Scientist: The target is human NLRP10: SLVVLQGSAGTGKTTLARKMVLDWATGTLYPGRFDYVFYVSCKEVVLLLESKLEQLLFWCCGDNQAPVTEILRQPERLLFILDGFDELQRPFEEKLKKRGLSPKESLLHLLIRRHTLPTCSLLITTRPLALRNLEPLLKQARHVHILGFSEEERARYFSSYFTDEKQADRAFDIVQKNDILYKACQVPGICWVVCSWLQGQMERGKVVLETPRNSTDIFMAYVSTFLPPDDDGGCSELSRHRVLRSLCSLAAEGIQHQRFLFEEAELRKHNLDGPRLAAFLSSNDYQLGLAIKKFYSFRHISFQDFFHAMSYLVKEDQ
The starting nanobody, numbered sequentially rather than by an antibody scheme, is: EVQLVESGGGLVQPGGSLRLSCAASGFTFSHYAMAWYRQAPGKGRELVAGITSEGYTSYADSVKGRFTISRDNAKNTLYLQMNSLRPEDTAVYYCAALRSGFYTWGTPDYWGQGTLVTVSS

The two are predicted to dock like this:
Amino acid sequence: SLVVLQGSAGTGKTTLARKMVLDWATGTLYPGRFDYVFYVSCKEVVLLLESKLEQLLFWCCGDNQAPVTEILRQPERLLFILDGFDELQRPFEEKLKKRGLSPKESLLHLLIRRHTLPTCSLLITTRPLALRNLEPLLKQARHVHILGFSEEERARYFSSYFTDEKQADRAFDIVQKNDILYKACQVPGICWVVCSWLQGQMERGKVVLETPRNSTDIFMAYVSTFLPPDDDGGCSELSRHRVLRSLCSLAAEGIQHQRFLFEEAELRKHNLDGPRLAAFLSSNDYQLGLAIKKFYSFRHISFQDFFHAMSYLVKEDQ
Amino acid sequence: EVQLVESGGGLVQPGGSLRLSCAASGFTFSHYAMAWYRQAPGKGRELVAGITSEGYTSYADSVKGRFTISRDNAKNTLYLQMNSLRPEDTAVYYCAALRSGFYTWGTPDYWGQGTLVTVSS
Repeated sequence: SLVVLQGSAGTGKTTLARKMVLDWATGTLYPGRFDYVFYVSCKEVVLLLESKLEQLLFWCCGDNQAPVTEILRQPERLLFILDGFDELQRPFEEKLKKRGLSPKESLLHLLIRRHTLPTCSLLITTRPLALRNLEPLLKQARHVHILGFSEEERARYFSSYFTDEKQADRAFDIVQKNDILYKACQVPGICWVVCSWLQGQMERGKVVLETPRNSTDIFMAYVSTFLPPDDDGGCSELSRHRVLRSLCSLAAEGIQHQRFLFEEAELRKHNLDGPRLAAFLSSNDYQLGLAIKKFYSFRHISFQDFFHAMSYLVKEDQ
Repeated sequence: EVQLVESGGGLVQPGGSLRLSCAASGFTFSHYAMAWYRQAPGKGRELVAGITSEGYTSYADSVKGRFTISRDNAKNTLYLQMNSLRPEDTAVYYCAALRSGFYTWGTPDYWGQGTLVTVSS
């Protein structure tokens, strides 16, 4: 079967997908139904050197000794989770064109169109904006909407985020007093940003006197809290502005070219120190053939979107 | 380089408890899903418990309710609290780090050397 999970940025699609793989692996989800579950991150597919099914399987397993023949013996017992269809990168499609291949000849498109492994099960996660590109590929799909956190789930999230129950209660009380902030926490990604911001304020001994009143203010509160001080100790405001401008530039370049993974050299091109900016950028190691290579991404796609939008304001302030 | 070093294994009587630890270095611990696997004599390795980078946990049915997996990202350490131990829990326990998730086939990106747990009267 084919299921499309759709939801706005930050609604927990990736977290759900990864939890499903873990629960399947322990035997608590779909016991006995699937012999193998494969997680495919669409933003990472550009790193795949070849567009062959065996290479996708080796990539997903992290093991060039995966028993491909055994895996493919019963395709109806396979589940592929294609996470983040809206994050399929344009350089991957351009790579296919350079080889004289159209996008419909890509392995992912052949899987989605049911031309490759037509009896396997597919779970595709995406933001709704990408449905226009996905729907023409689908034949028979169930659509499920992820709505975000219920009020009970928000309370549990705050309780689990903070190690101290008193801190959790204080943070949640602050959020509940602001209807706009409370409603924004329906989105798990925003909820994380808010919790991180409040934790940062509490660790710095600050009293929260005003709360953000829109999504832009939420992100700005986070940025103001976690943007690192300048190492030279002098003009910290100018140095923070320079780093902020560099993050905006990286985000804008990425969005313009539909790129979501960045090499370390690209960060250096933008004068960004990835390890110092862990609050905004995450890194992952990927095996590319025999080599392991580090790539960076914004911790959440919403950060990339936010910094891209802000880049127009930074340019005008020139 | 990457190291996963288990400790806490040993001999224990049935019904007893042990706490396993796995100290990690050489990679960004908080970005990896972590797991405990075990291998009994003459058997393959099996996934016992896993914990995602976000902190969600899952357990094999054979240990559910008796074992608790946890992680301390500040100390780069993975734990497994094993209570109500049975002779069937006797195995070498391995710490594992997984970037791409959990599969019944396929290998974690990194493995520890293992620590022996023996449950016998």
What is the site like?

Colleague: It spans target helices carrying R18, L22, E44 and W59, a strand from Y36 to S41, and nearby loops. The starting nanobody has no reliable placement. All structures and binding effects here are computed judgments of a predicted interface, not measurements.

Scientist: Then T107 and D109 in CDR3 have no contacts to go on. Would you rate T107Y/D109R positive, negative or null for affinity?

Colleague: Strongly positive in the prediction, so this becomes the parent sequence. Y107 rests against target Y36, C61 and P67. R109 meets target G62, forms a salt bridge with D63 and hydrogen-bonds to Q287. Aromatic packing and complementary charge could both help.

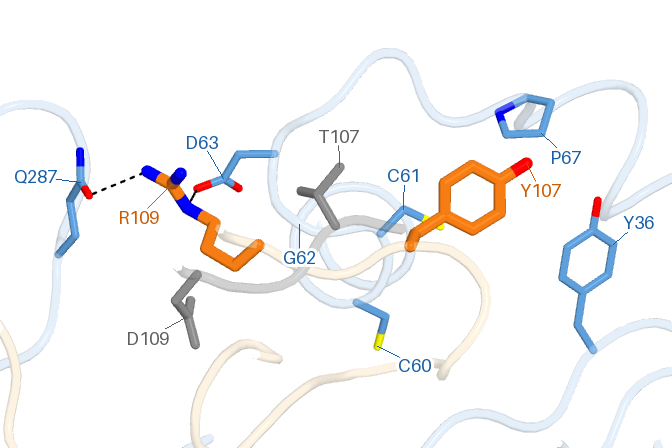
T107Y/D109R near target Y36, C61, D63, P67 and Q287, with old side chains gray, new ones orange and target residues blue. The close-ups each come from a single predicted structure, whose polar contacts are dashed; the text follows the consensus of the predictions, so the two can differ.

Scientist: CDR3's G106 has no steady contact. If we make G106N, do we lose affinity?

Colleague: No, predicted affinity is kept, and the parent stays. N106 lies against target W24 and Y36 and hydrogen-bonds to the D35 backbone. Losses elsewhere, including binder R99's salt bridge to target D63, may offset that.

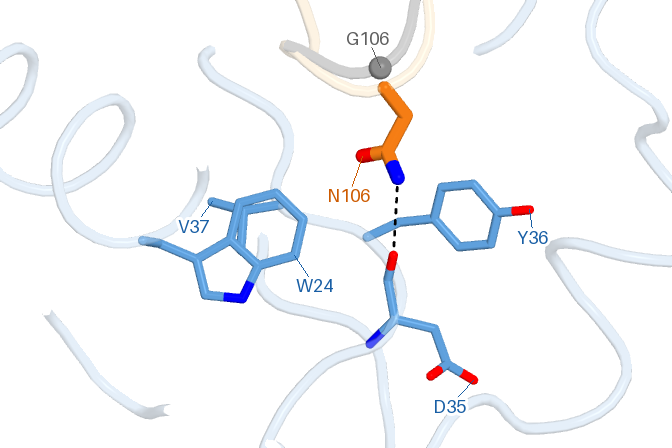
G106N beside target W24, D35, Y36 and V37.

Scientist: A33E/L98Q/R109D changes two noncontacting residues, in CDR1 and CDR3, and the arginine paired with target D63. Would dropping this design mean missing a better binder?

Colleague: No, it is predicted to bind about the same and isn't retained. D109 only grazes target G62, while E33 forms a salt bridge with target R18. R109 looks dispensable, unless that new pair compensates.

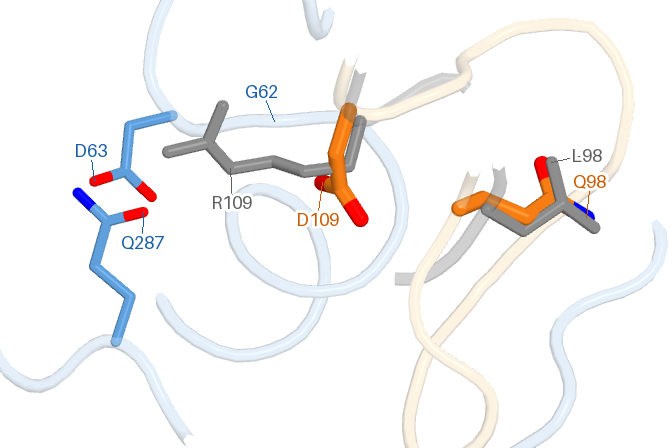
R109D and L98Q, with target G62, D63 and Q287.

Scientist: In CDR3, L98 lacks a partner, S100 hydrogen-bonds to target N284, and Y110 brushes target Q287. Does L98Q/S100M/Y110H retain less affinity than the parent?

Colleague: No, modelled affinity is about equal, so the parent stands. M100 leans on target N284, while Q98 and H110 make no steady contact. Trading a hydrogen bond for packing apparently offers little here.

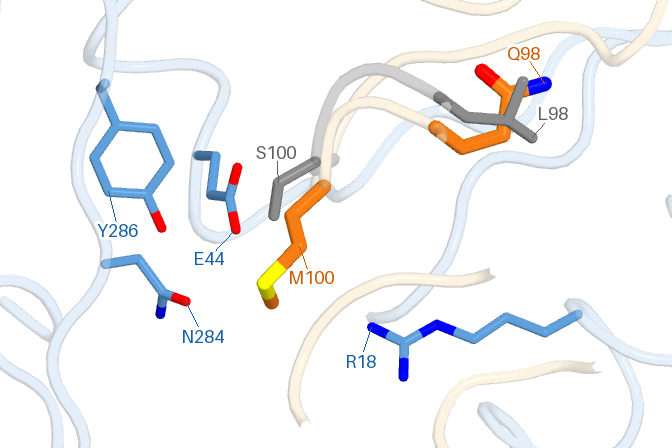
S100M and L98Q, with target R18, E44, N284 and Y286.

Scientist: I'm curious whether L98E, at that same noncontacting position, holds the target more firmly.

Colleague: No, about as firmly by prediction, and it is set aside. Contacts shift elsewhere, but E98 finds no target partner, probably why its charge matters little.

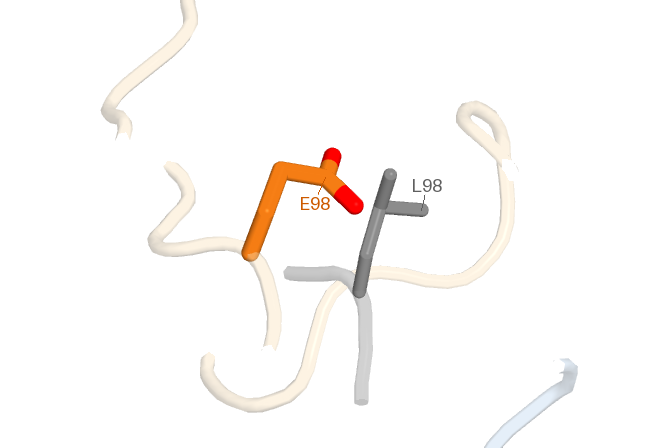
L98E, with no target residue near enough to draw.

Scientist: What's A33S/L98Q/S100E likely to do to binding? Of these, only S100 has a contact, with target N284.

Colleague: Likely nothing, the prediction says, so the parent is unchanged. E100 forms a salt bridge with target R18, while S33 and Q98 stay unengaged. Binder L47 and T52 lose packing on that target helix, perhaps cancelling any benefit.

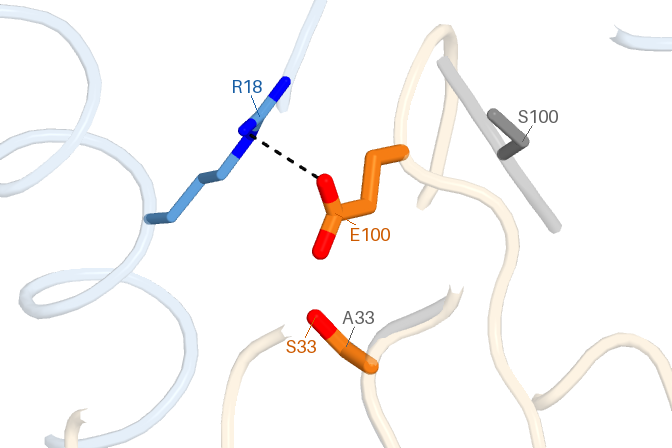
S100E and A33S with target R18, the old binder overlaid on the new pose.

Scientist: Rate S30D/S100E/G106N as positive, negative or null. CDR1's S30, like G106, lacks contacts, and S100 still bonds to target N284.

Colleague: Slightly positive, as computed, making this the new parent. N106 again engages target W24, Y36 and the D35 backbone. E100 bonds to target N284 but sits near the like-charged E44, and D30 has no partner. Neither CDR3 mutation helped in earlier designs, so the gain may depend on the combination.

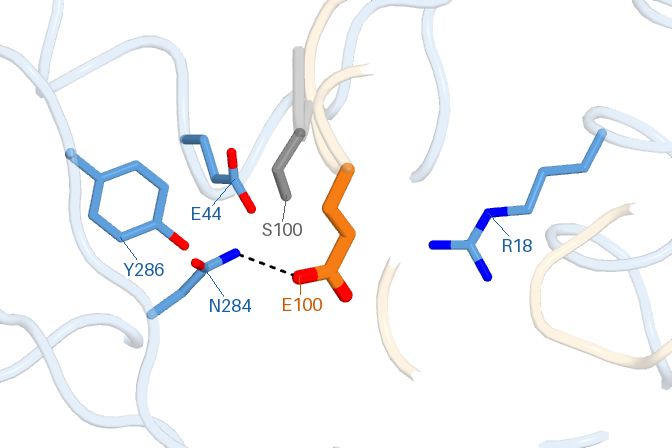
S100E among target R18, E44, N284 and Y286.

Scientist: If we make H31N/Y56S/L98K, do we lose affinity? CDR1's H31 touches target S282, and L98 is free. CDR2's Y56 covers target K19, L22 and D23, hydrogen-bonding to the last.

Colleague: Yes, predicted affinity falls, so we keep the parent. N31 hydrogen-bonds to target S283 and N284, S56 only skims the helix, and K98 has no partner. Losing the tyrosine's packing could contribute, but no mutation is isolated.

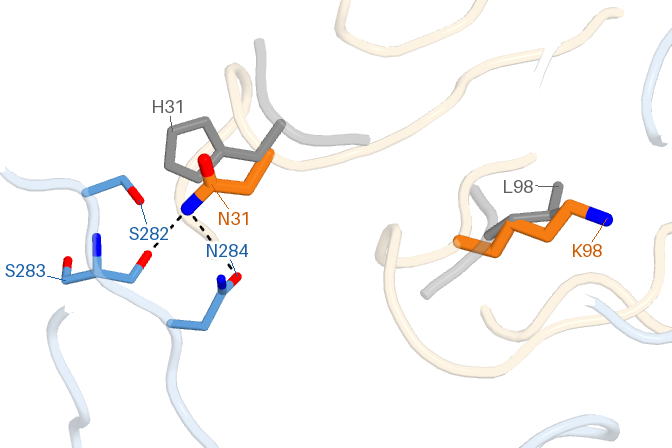
H31N and L98K, with target S282, S283 and N284.

Scientist: Consider D30S/Y56S/L98Q/R99Y/Y107F. D30 and L98 lack contacts, Y56 covers that helix, R99 rests on target W59, and Y107 on target Y36, C61 and P67. Would skipping it mean missing a better binder?

Colleague: Yes, it is predicted to bind slightly better and becomes the parent. Y99 hydrogen-bonds to target E44, F107 fits against target C61, Q65 and P67, and S56 meets target K19. S30 and Q98 remain free. Binder residues 57 to 59 gain contacts, and E100 no longer crowds target E44, either of which may help. Evidently Y56S is tolerable in this company.

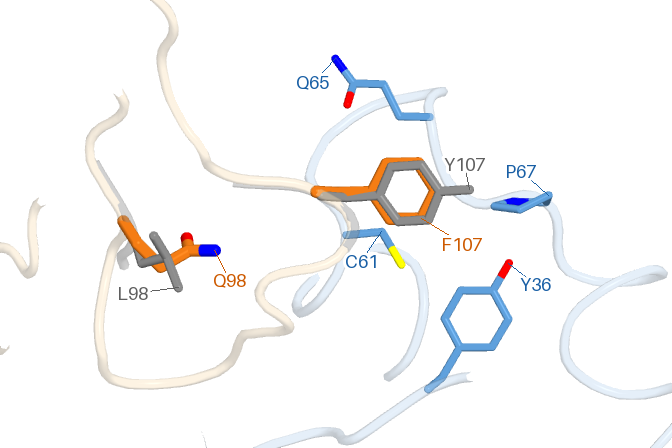
Y107F and L98Q, with target Y36, C61, Q65 and P67.

Scientist: H31 now grazes target S283, and Y99 bonds to target E44. Does H31N/Y99R retain less affinity?

Colleague: No, expected affinity is about the same, and the parent remains. R99 forms a salt bridge with target E44, plausibly an even trade for the hydrogen bond. N31 only brushes target S283 and N284.

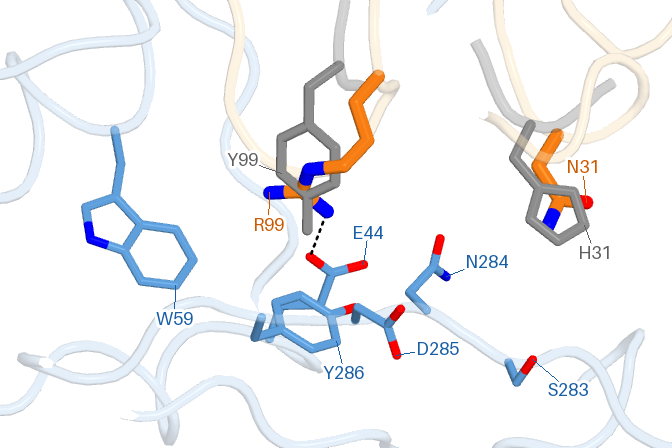
H31N/Y99R near target E44, W59, S283 and N284.

Scientist: I'd appreciate your insight on Y99V, which removes the hydroxyl bonded to target E44. Is the target held more firmly?

Colleague: No, about as firmly in the model, so Y99 stays. V99 scarcely reaches target N284, suggesting the bond to E44 is not essential.

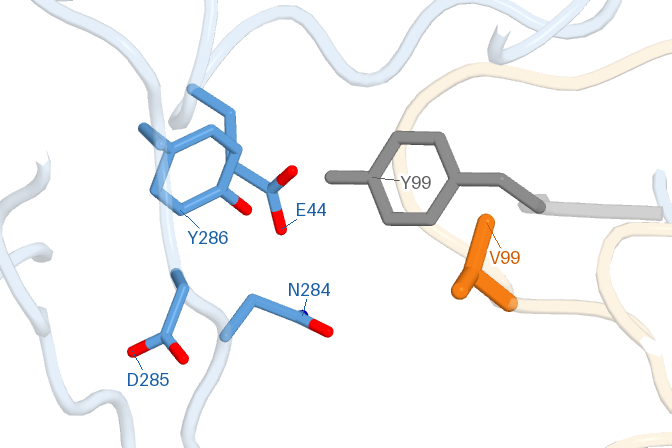
Y99V near target E44, N284, D285 and Y286.

Scientist: What's H31N alone likely to do, given the histidine's faint contact with target S283?

Colleague: Likely nothing to predicted binding, and it isn't carried forward. N31 lightly touches target S282, S283 and R299, consistent with a peripheral position.

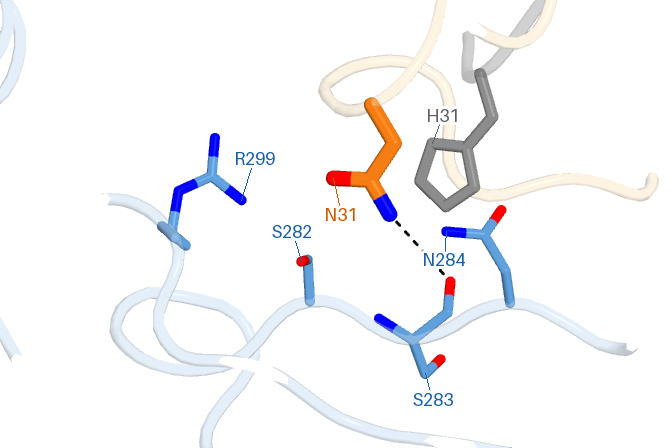
H31N beside target S282, S283, N284 and R299.

Scientist: CDR2's G50 grazes target L22, and CDR3's W105 lies on target V21, L22 and A25. Is G50K/W105L positive, negative or null?

Colleague: Strongly negative by prediction, so the parent is kept. The nanobody has no reliable placement from which to read contacts. Leucine may cover the hydrophobic patch poorly, or lysine may not fit where glycine did, and this design cannot separate the two.

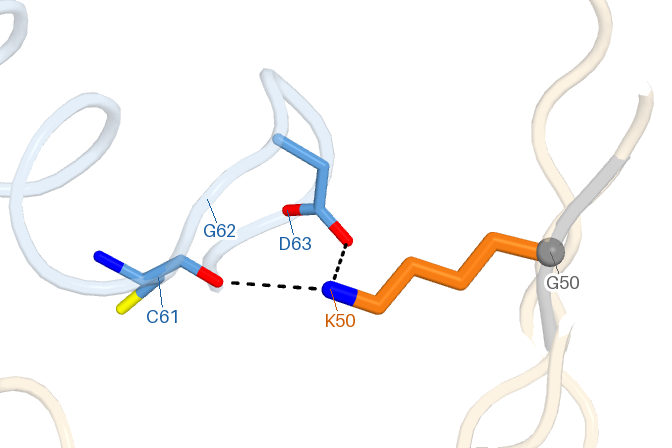
G50K with target C61, G62 and D63, the old binder overlaid on the new pose.

Scientist: Do we lose affinity with H31N/E54Q/Y99R? H31 skims target S283, CDR2's E54 hydrogen-bonds to target T15, and Y99 to target E44.

Colleague: No, computed affinity holds, as does the parent. Q54 preserves the bond to target T15, suggesting it needs no charge. N31 bonds to target N284 and the S283 backbone, while R99 makes only glancing contacts.

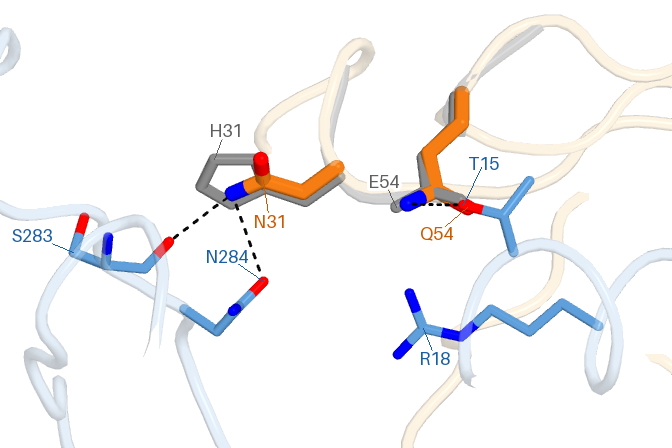
E54Q and H31N, with target T15, R18, S283 and N284.

Scientist: Which design comes out best overall?

Colleague: The one carrying Y56S/L98Q/R99Y/S100E/G106N/T107F/D109R, predicted to bind far better than the start, with a confident interface: EVQLVESGGGLVQPGGSLRLSCAASGFTFSHYAMAWYRQAPGKGRELVAGITSEGSTSYADSVKGRFTISRDNAKNTLYLQMNSLRPEDTAVYYCAAQYEGFYTWNFPRYWGQGTLVTVSS

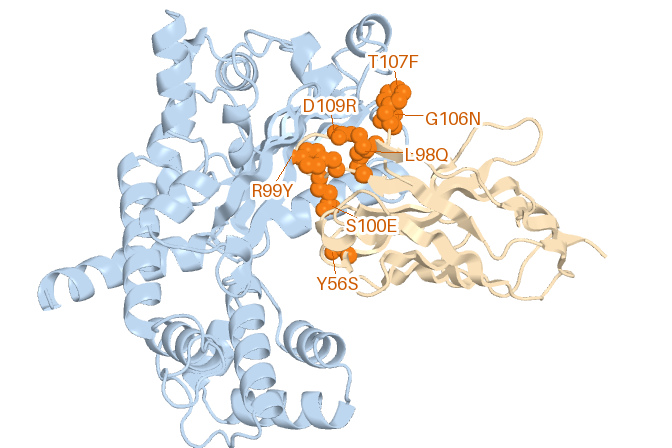
The whole final complex, target pale blue and binder pale orange, with side chains that differ from the start as orange spheres.

Scientist: So what does this target want from a binder?

Colleague: The predictions favor a CDR3 that combines backbone pairing with aromatic packing. Binder G101, Y103 and T104 form backbone hydrogen bonds with target S41, Y39 and C60, respectively. F102 nestles among target V40, V45, L48, L56 and W59, and W105 covers target V21, L22 and A25. Position 107 suits an aromatic ring against target C61 and P67, though its effect was never isolated.

Around that core, they favor polar side chains. N106 bonds to the target's D35 backbone, and E100 pairs with target R18. In CDR2, glutamate or glutamine at 54 reaches target T15, and S58 bonds to target D23 and T26.

Binder positions 31, 98 and 99 appear tolerant, and an added salt bridge is no guarantee of improvement. The predictions argue against H31N/Y56S/L98K together, and most strongly against combining a long, charged residue at 50 with a smaller one at 105.